Nanobody replacements against endoribonuclease YbeY

The target was endoribonuclease YbeY from the Patescibacteria group: MISIEVMNLTKQKIAEKDVMLTIKKIIKKLRQKKGFSFLKTVDLSIAFIGEGEMKKINKKYRKINKPTDELSFLLSKTKTKLSGEILLCPTIINQKNYSLLTTHYSLKLNYLLAHAFLHLCGFDHKTNKQYKVMEKIAKKLY

The starting binder was a nanobody (VHH): DVQLQESGGGLVQAGGSLRLSCAASGSIFDFVMLGWWRQAPGKEREFVARIIGDGLIRLADSVKGRFTISIDSAENTLALQMNRLKPEDTAVYYCFAFLQEQYWGQGTQVTVSS

The two are predicted to dock like this:
């Protein structure tokens, strides 16, 4: 079972149905891969928040007094269930160039949804090697 | 170092109300996320409610409209107001806090009789 809640807490227009469809597609593709049995049941919240709120949360969580494009929080991971929260800041997403991936906002958002979800699954990008592994997997999901 | 202690559980008839409190050893505002989970006998622990940051609130569908989560800054506690209780709400209720790690209280029993 896949249970997803999408909330827009900003004044910017967000195509929430498209976000819902994209994240469901990402989860379904990952379920087909070995090592993802914990995705049998997924409970996920995705919230779009403003720069001010993102900055406050990022300062508390990472001790960085700046907004960021994405934060994710793992709530529960069992053999068959994943539960987590993803926070996205559309203003920061609009400002960032994700290199050669896209200039379109919707494609930047798809990129971030894939990366945020992989981060919840336990992937990390603290090193160049980890980053390259995560990028390889993410490109196949969107 | 982080200690969470729940209080306010007990026995209540269906339709009644209870208010749970969770005291933290440090400032409750130091956490990224605060919440409540519950565990009924023979079942897995399940999500009830949480607050992120400045009041980004989420409630489980099963408790929406009946439960309210809040922070009492004066008392340095997390609260769960539970109204219109049902026998299905019977469980041990756990306070949850997150910063870099997950912290759990010891739990408080809530029993709803029909």
């Amino acid at each position: 079972m896949i249970s997803i809640e999408v909330m827009n807490l900003t004044k910017q227009k967000i195509a929430e149905k498209d976000v819902m469809l994209t994240i469901k597609k990402i989860i379904k593709k990952l379920r087909q891969k070995k090592g993802f049995s914990f995705l049998k049941t997924v409970d996920l919240s995705i919230a779009f928040i403003g720069e001010g709120e993102m900055k406050k949360i990022n300062k508390k969580y990472r001790k960085i007094n700046k907004p960021t494009d994405e934060l994710s929080f793992l709530l529960s991971k069992t053999k068959t269930k994943l539960s987590g929260e993803i926070l996205l800041c559309p203003t920061i997403i609009n400002q960032k160039n994700y290199s050669l991936l896209t200039t379109h906002y919707s494609l930047k958002l798809n990129y971030l949804l894939a990366h945020a979800f992989l981060h919840l699954c336990g992937f990390d990008h603290k090193t160049n090697k980890q980053y390259k592994v995560m990028e390889k997997i993410a490109k196949k999901l969107y | 170092d982080v200690q969470l202690q729940e209080s306010g559980g007990g026995l209540v008839q269906a339709g009644g109300s209870l208010r749970l409190s969770c005291a933290a050893s440090g400032s409750i505002f130091d956490f990224v996320m605060l919440g409540w989970w519950r565990q009924a006998p023979g079942k897995e622990r399940e999500f009830v409610a949480r607050i992120i940051g400045d009041g980004l609130i989420r409630l489980a569908d099963s408790v929406k409209g009946r439960f309210t989560i809040s922070i009492d800054s004066a008392e340095n506690t997390l609260a769960l107001q539970m109204n219109r209780l049902k026998p299905e709400d019977t469980a041990v209720y756990y306070c949850f806090a997150f910063l870099q790690e997950q912290y759990w209280g010891q739990g408080t029993q809530v029993t709803v009789s029909s």

The site spanned a helical stretch of the target, carrying Glu53, Lys56, Lys60 and Tyr61, and strands bearing acidic Glu5, Asp43 and Glu85. Target Leu9, Ile49, Phe73, Leu75 and Leu87 offered hydrophobic surface. Residues were numbered sequentially along each chain, not by an antibody scheme. All structures and binding outcomes here were computed, and none was measured experimentally.

Round 1. The binder replacements p.Phe29Tyr in CDR1 and p.Arg50His and p.Gly53Arg in CDR2 ranked far worse than the start. Binder Phe29 had made a backbone hydrogen bond to target Lys60, Arg50 a salt bridge to target Glu85, and Gly53 had grazed the helix. The variant could not be placed reliably. Histidine, shorter and mostly neutral, probably could not sustain the bridge.

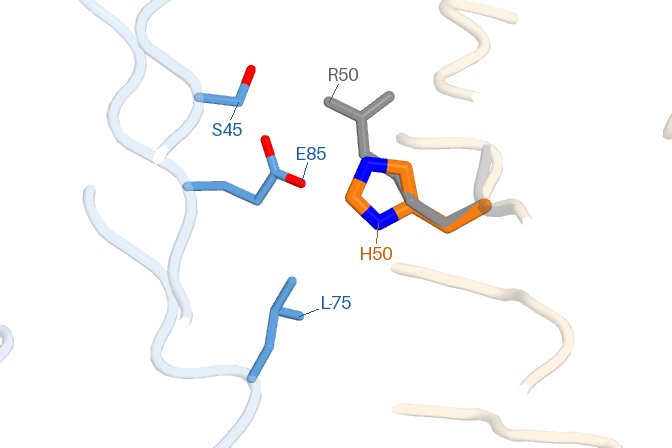
Replacement p.Arg50His laid onto the earlier pose, with the old side chain gray, the new one orange, and target Ser45, Leu75 and Glu85 blue. Here and below, any dashes link polar atoms that lie close in one sampled model; some don't hold up in repeat predictions, and the text doesn't count them.

Round 2. With p.Phe31Asp, p.Arg50Val and p.Ile52Glu, predicted affinity fell sharply from the start, and no dependable complex emerged. Binder Phe31 had made a backbone hydrogen bond to target Lys60, while Arg50 and Ile52 both met target Glu85. Removing a positive charge and adding a negative one beside that glutamate plausibly turned attraction into repulsion.

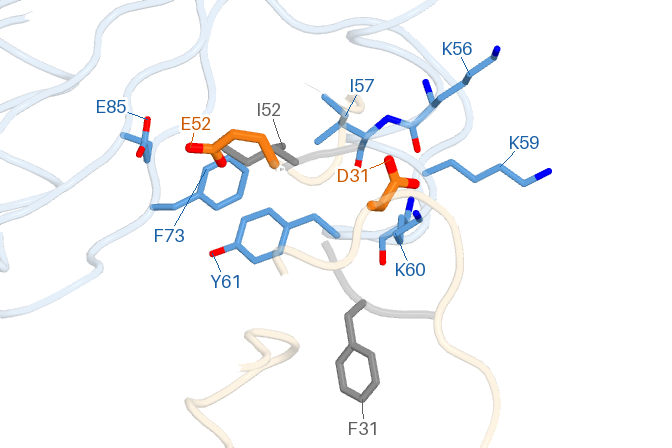
Replacements p.Ile52Glu and p.Phe31Asp on the earlier pose, with target Lys60, Tyr61, Phe73 and Glu85.

Round 3. Alone, p.Asp54Glu in CDR2 left predicted affinity about unchanged and was not kept. The longer acid preserved the salt bridge to target Lys56 but lost both a backbone hydrogen bond and a like-charge approach to target Glu53, effects that may have cancelled.

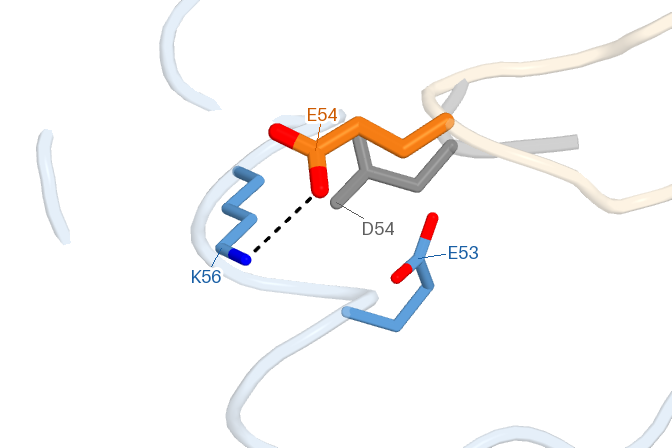
Replacement p.Asp54Glu with target Glu53 and Lys56.

Round 4. Combining p.Gly53Arg, p.Leu56Ile and p.Arg58Asp in CDR2 made the nanobody far less likely to bind than the start, by the model. Binder Leu56 had rested on target Leu9, and Arg58 had formed salt bridges with target Glu5, Asp43 and Glu85. The new pose was uncertain, but this acidic cluster would be expected to repel aspartate.

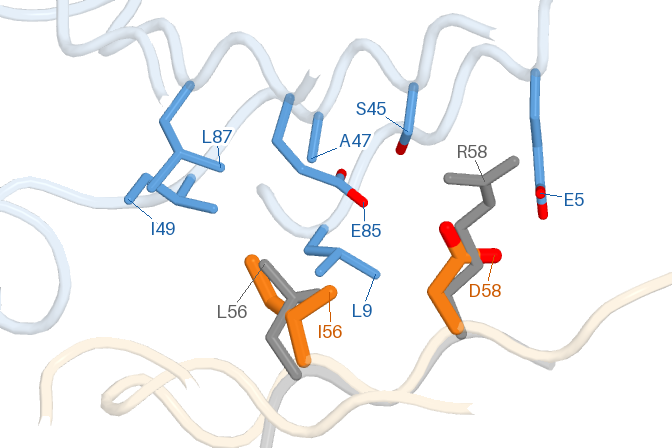
Replacements p.Arg58Asp and p.Leu56Ile on the earlier pose, with target Glu5, Leu9, Ser45 and Glu85.

Round 5. With p.Leu56Ile alone, predicted affinity rose, making this the best design so far. Isoleucine kept the contact with target Leu9 and added target Ile49, so its branching apparently suited this hydrophobic patch better. Binder Arg50 also gained a hydrogen bond to target Ser45. The loss in round 4 therefore probably came from the other replacements.

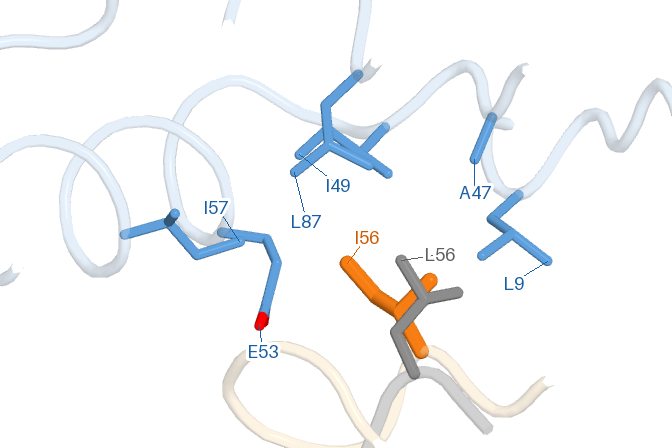
Replacement p.Leu56Ile with target Leu9, Ile49 and Leu87.

Round 6. Adding p.Asp54Ala, p.Arg58Thr and p.Gln100Leu gave a design that ranked far worse and had no trustworthy pose. Binder Asp54 had paired with target Lys56, Arg58 with target Glu5 and Asp43, and CDR3 Gln100 had hydrogen-bonded to the backbone of target Tyr61. Uncharged side chains could not replace those salt bridges, a likely cost.

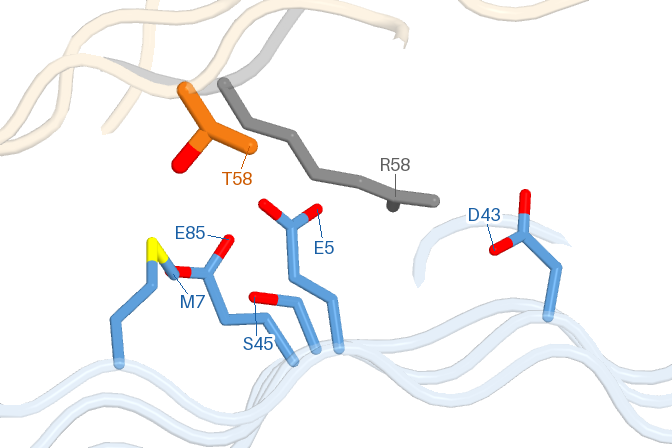
Replacement p.Arg58Thr with target Glu5, Asp43, Ser45 and Glu85.

Round 7. A variant carrying p.Ile52Thr, p.Gly53Tyr and p.Leu99Lys was predicted to bind far more weakly than the best design so far. Binder Ile52 had lain against target Glu85 and Leu87, whereas Gly53 and Leu99 only brushed the helix. Its placement was unreliable, leaving reduced packing at binder position 52 and crowding at 53 as possible causes.

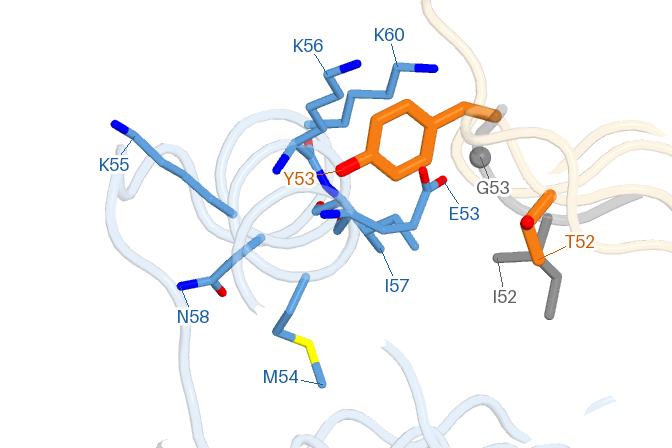
Replacements p.Gly53Tyr and p.Ile52Thr on the earlier pose, with target Glu53, Lys56, Ile57 and Lys60.

Round 8. Together, p.Met33Ile, p.Asp54Glu and p.Leu99Asp ranked better, and all were carried forward. In CDR1, Ile33 kept methionine's contact with target Phe73 but not Leu75. Binder Glu54 merely skimmed target Glu53, without the bridge to target Lys56, and Asp99 stayed peripheral, near target Tyr61. Binder Arg58 gained packing against target Glu5, and Gln102 a hydrogen bond to the backbone of target Leu74. Contacts at the replaced positions did not explain the improvement.

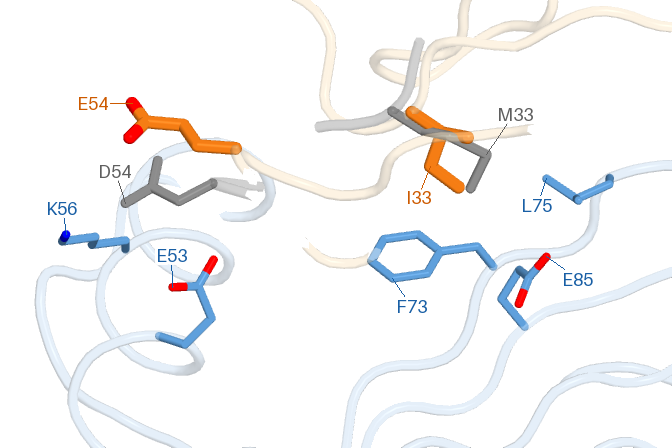
Replacements p.Met33Ile and p.Asp54Glu with target Glu53, Lys56, Phe73 and Leu75.

Round 9. After p.Phe29Asp, p.Asp99Leu and p.Gln100Lys, the design ranked about level with round 8, which remained the best design so far. Binder Asp29 kept the backbone hydrogen bond to target Lys60, a contact needing no particular side chain. Binder Lys100 still bonded to the backbone of target Tyr61, although glutamine's packing there was lost.

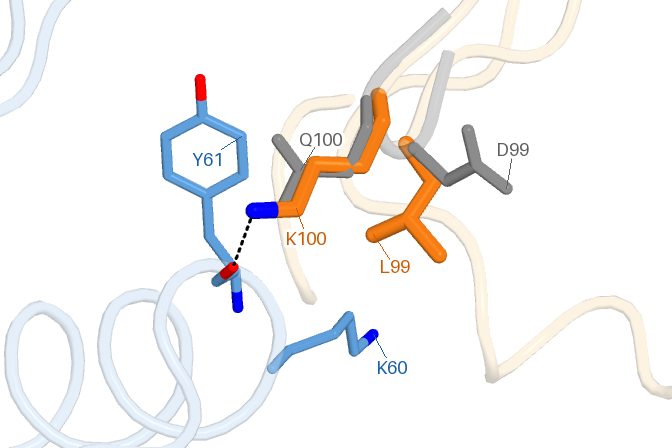
Replacements p.Gln100Lys and p.Asp99Leu with target Lys60 and Tyr61.

Round 10. The set p.Phe29Asp, p.Phe98Met and p.Glu101Arg raised predicted affinity and gave the new best design so far. Binder Asp29 again held target Lys60 through a backbone hydrogen bond. In CDR3, Met98 retained target Phe73 but gave up phenylalanine's packing against target Tyr61, and position 101 made no steady contact before or after. No new contact accounted for the gain.

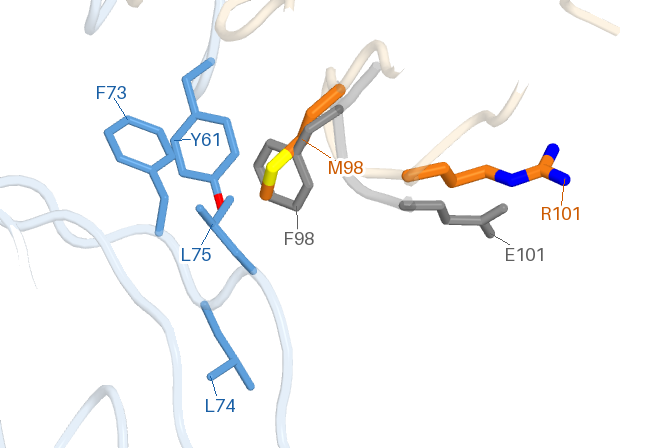
Replacements p.Phe98Met and p.Glu101Arg with target Tyr61, Phe73, Leu74 and Leu75.

Round 11. Introducing p.Ile33Arg, p.Glu54Tyr and p.Gln100Phe made binding far less likely, by the model, which found no convincing pose. In the round 10 design, binder Ile33 had touched target Phe73, Glu54 had regained the bridge to target Lys56, and Gln100 had bonded to target Tyr61. Charge on a hydrophobic surface and aromatic rings in place of polar partners could each have hurt.

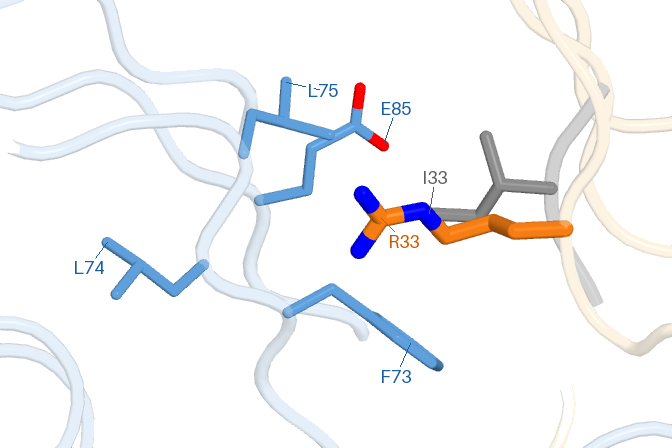
Replacement p.Ile33Arg with target Phe73, Leu74, Leu75 and Glu85.

Round 12. With p.Ile52Thr, p.Met98Gln and p.Gln100Lys, predicted affinity fell steeply. Binder position 52 had packed against target Glu85 and Leu87, 98 against target Phe73, and 100 against target Tyr61; all now made only glancing contact. Since Lys100 had been tolerated in round 9, the polar replacements at 52 and 98 were the likelier causes.

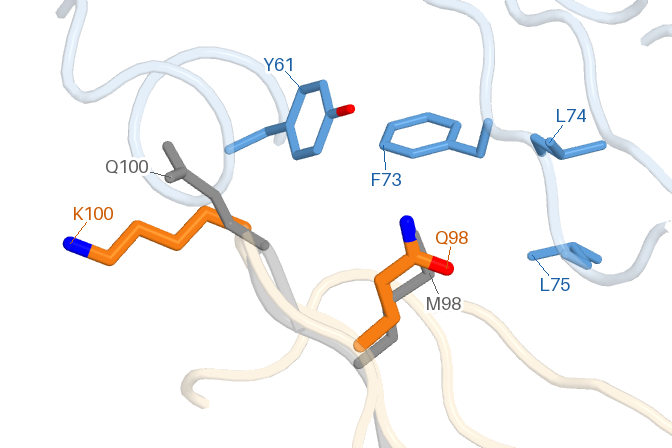
Replacements p.Met98Gln and p.Gln100Lys with target Tyr61, Phe73, Leu74 and Leu75.

Round 13. The single CDR1 replacement p.Val32Leu ranked far worse than the best design so far. Valine had sat against target Tyr61 and Phe73; leucine kept both and also reached target Ile57 and Lys60. The wider contact did not help, perhaps because the larger side chain overfilled a space that valine already fitted.

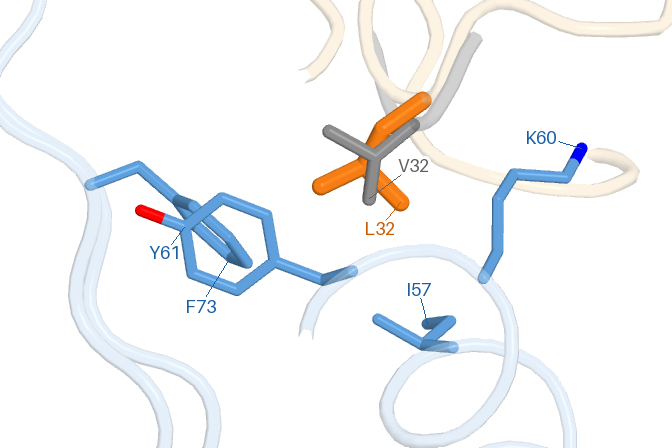
Replacement p.Val32Leu with target Ile57, Lys60, Tyr61 and Phe73.

Round 14. The variant with p.Ile33Val, p.Gly53Lys and p.Ile56Asn was predicted to bind more weakly. Binder position 33 shifted from target Phe73 to Leu75. Binder Lys53 formed a salt bridge with target Glu53, while binder Glu54 lost its own with target Lys56. Binder Asn56 kept target Leu9 but lost Ile49 and Leu87, suggesting that a polar amide suited this patch poorly.

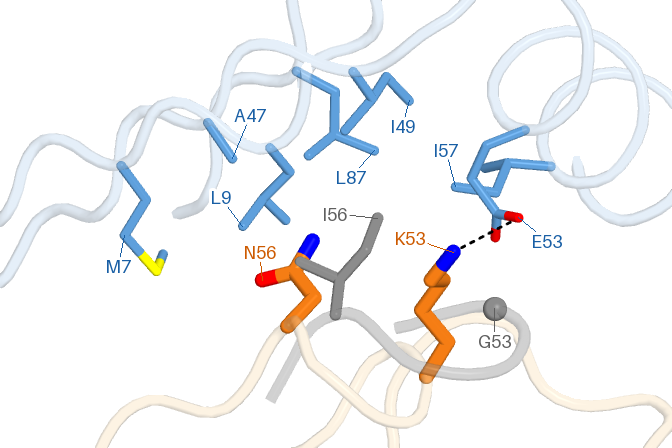
Replacements p.Ile56Asn and p.Gly53Lys with target Leu9, Ile49, Glu53 and Leu87.

Round 15. On its own, p.Gln102Pro in CDR3 lowered predicted affinity. Glutamine had hydrogen-bonded to the backbone of target Leu74 and Leu75, whereas proline scarcely reached Leu75. Proline cannot donate a hydrogen bond and may also have reshaped the loop, since binder Gln100 lost its packing against target Tyr61.

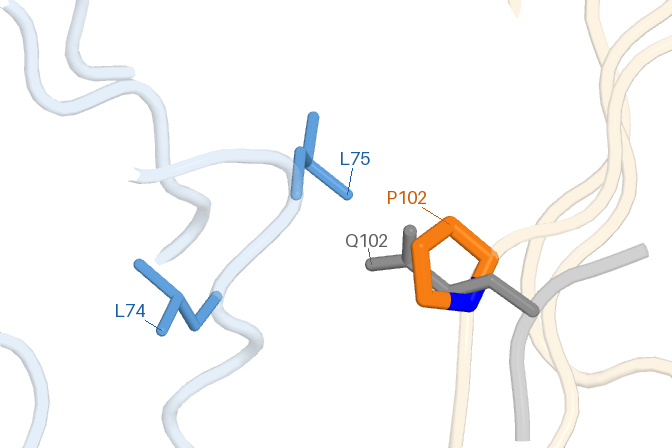
Replacement p.Gln102Pro with target Leu74 and Leu75.

Round 16. The combination p.Ile33Ser, p.Arg58Gly and p.Gln100Arg ranked far worse and could not be positioned with confidence. Binder Ile33 had covered target Phe73, Arg58 had bridged target Glu5 and Asp43, and Gln100 had held target Tyr61. Losing Arg58 was a plausible cause, as in rounds 4 and 6, though it was never tested alone.

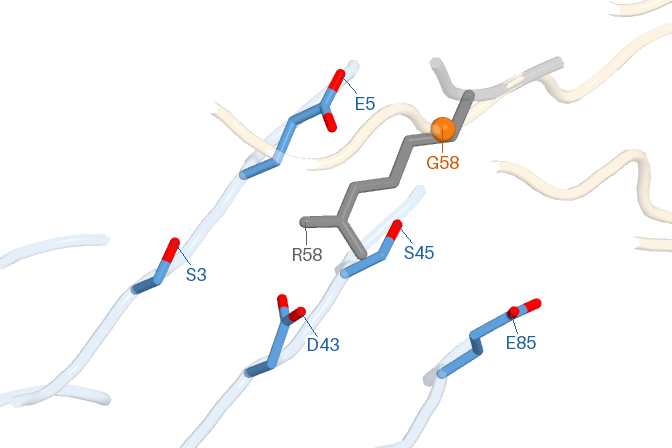
Replacement p.Arg58Gly with target Glu5, Asp43, Ser45 and Glu85.

The best design overall came from round 10 and ranked far better than the start, with a confidently predicted interface. It carried p.Phe29Asp, p.Met33Ile, p.Asp54Glu, p.Leu56Ile, p.Phe98Met, p.Leu99Asp and p.Glu101Arg.

Its sequence was: DVQLQESGGGLVQAGGSLRLSCAASGSIDDFVILGWWRQAPGKEREFVARIIGEGIIRLADSVKGRFTISIDSAENTLALQMNRLKPEDTAVYYCFAMDQRQYWGQGTQVTVSS

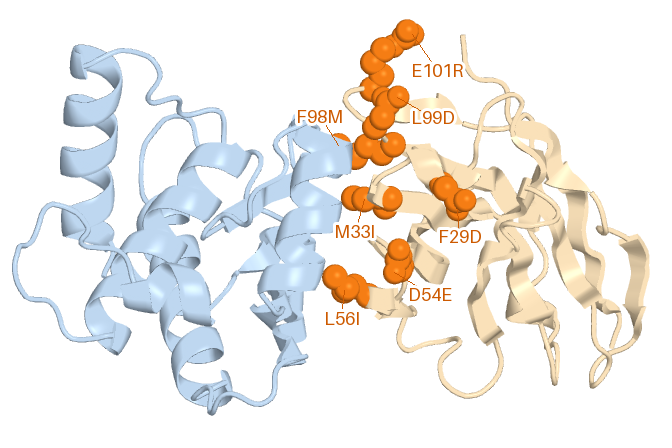
The whole final complex, with the target pale blue, the binder pale orange, and side chains differing from the start as orange spheres.

The predictions favored arginines at binder positions 50 and 58, facing target Glu85, Glu5 and Asp43. They also favored well-fitted hydrophobic side chains: binder Ile56 against target Leu9, Ile49 and Leu87, binder Ile52 against target Glu85 and Leu87, and binder Val32, Ile33 and Met98 around target Phe73. Binder Trp37 and Phe96 covered target Leu75 but were never varied. Among polar contacts, the preferred design had Gln102 bonding to the backbone of target Leu74 and Leu75, a hydrogen-bond donor at 100 for target Tyr61, and an acid at 54 for target Lys56.

Single replacements supported isoleucine over leucine at binder position 56 and argued against leucine at 32 and proline at 102. Less directly, through combined replacements, the predictions disfavored removing either arginine, enlarging binder Gly53, or placing polar or charged side chains at binder positions 33, 52, 56 and 98.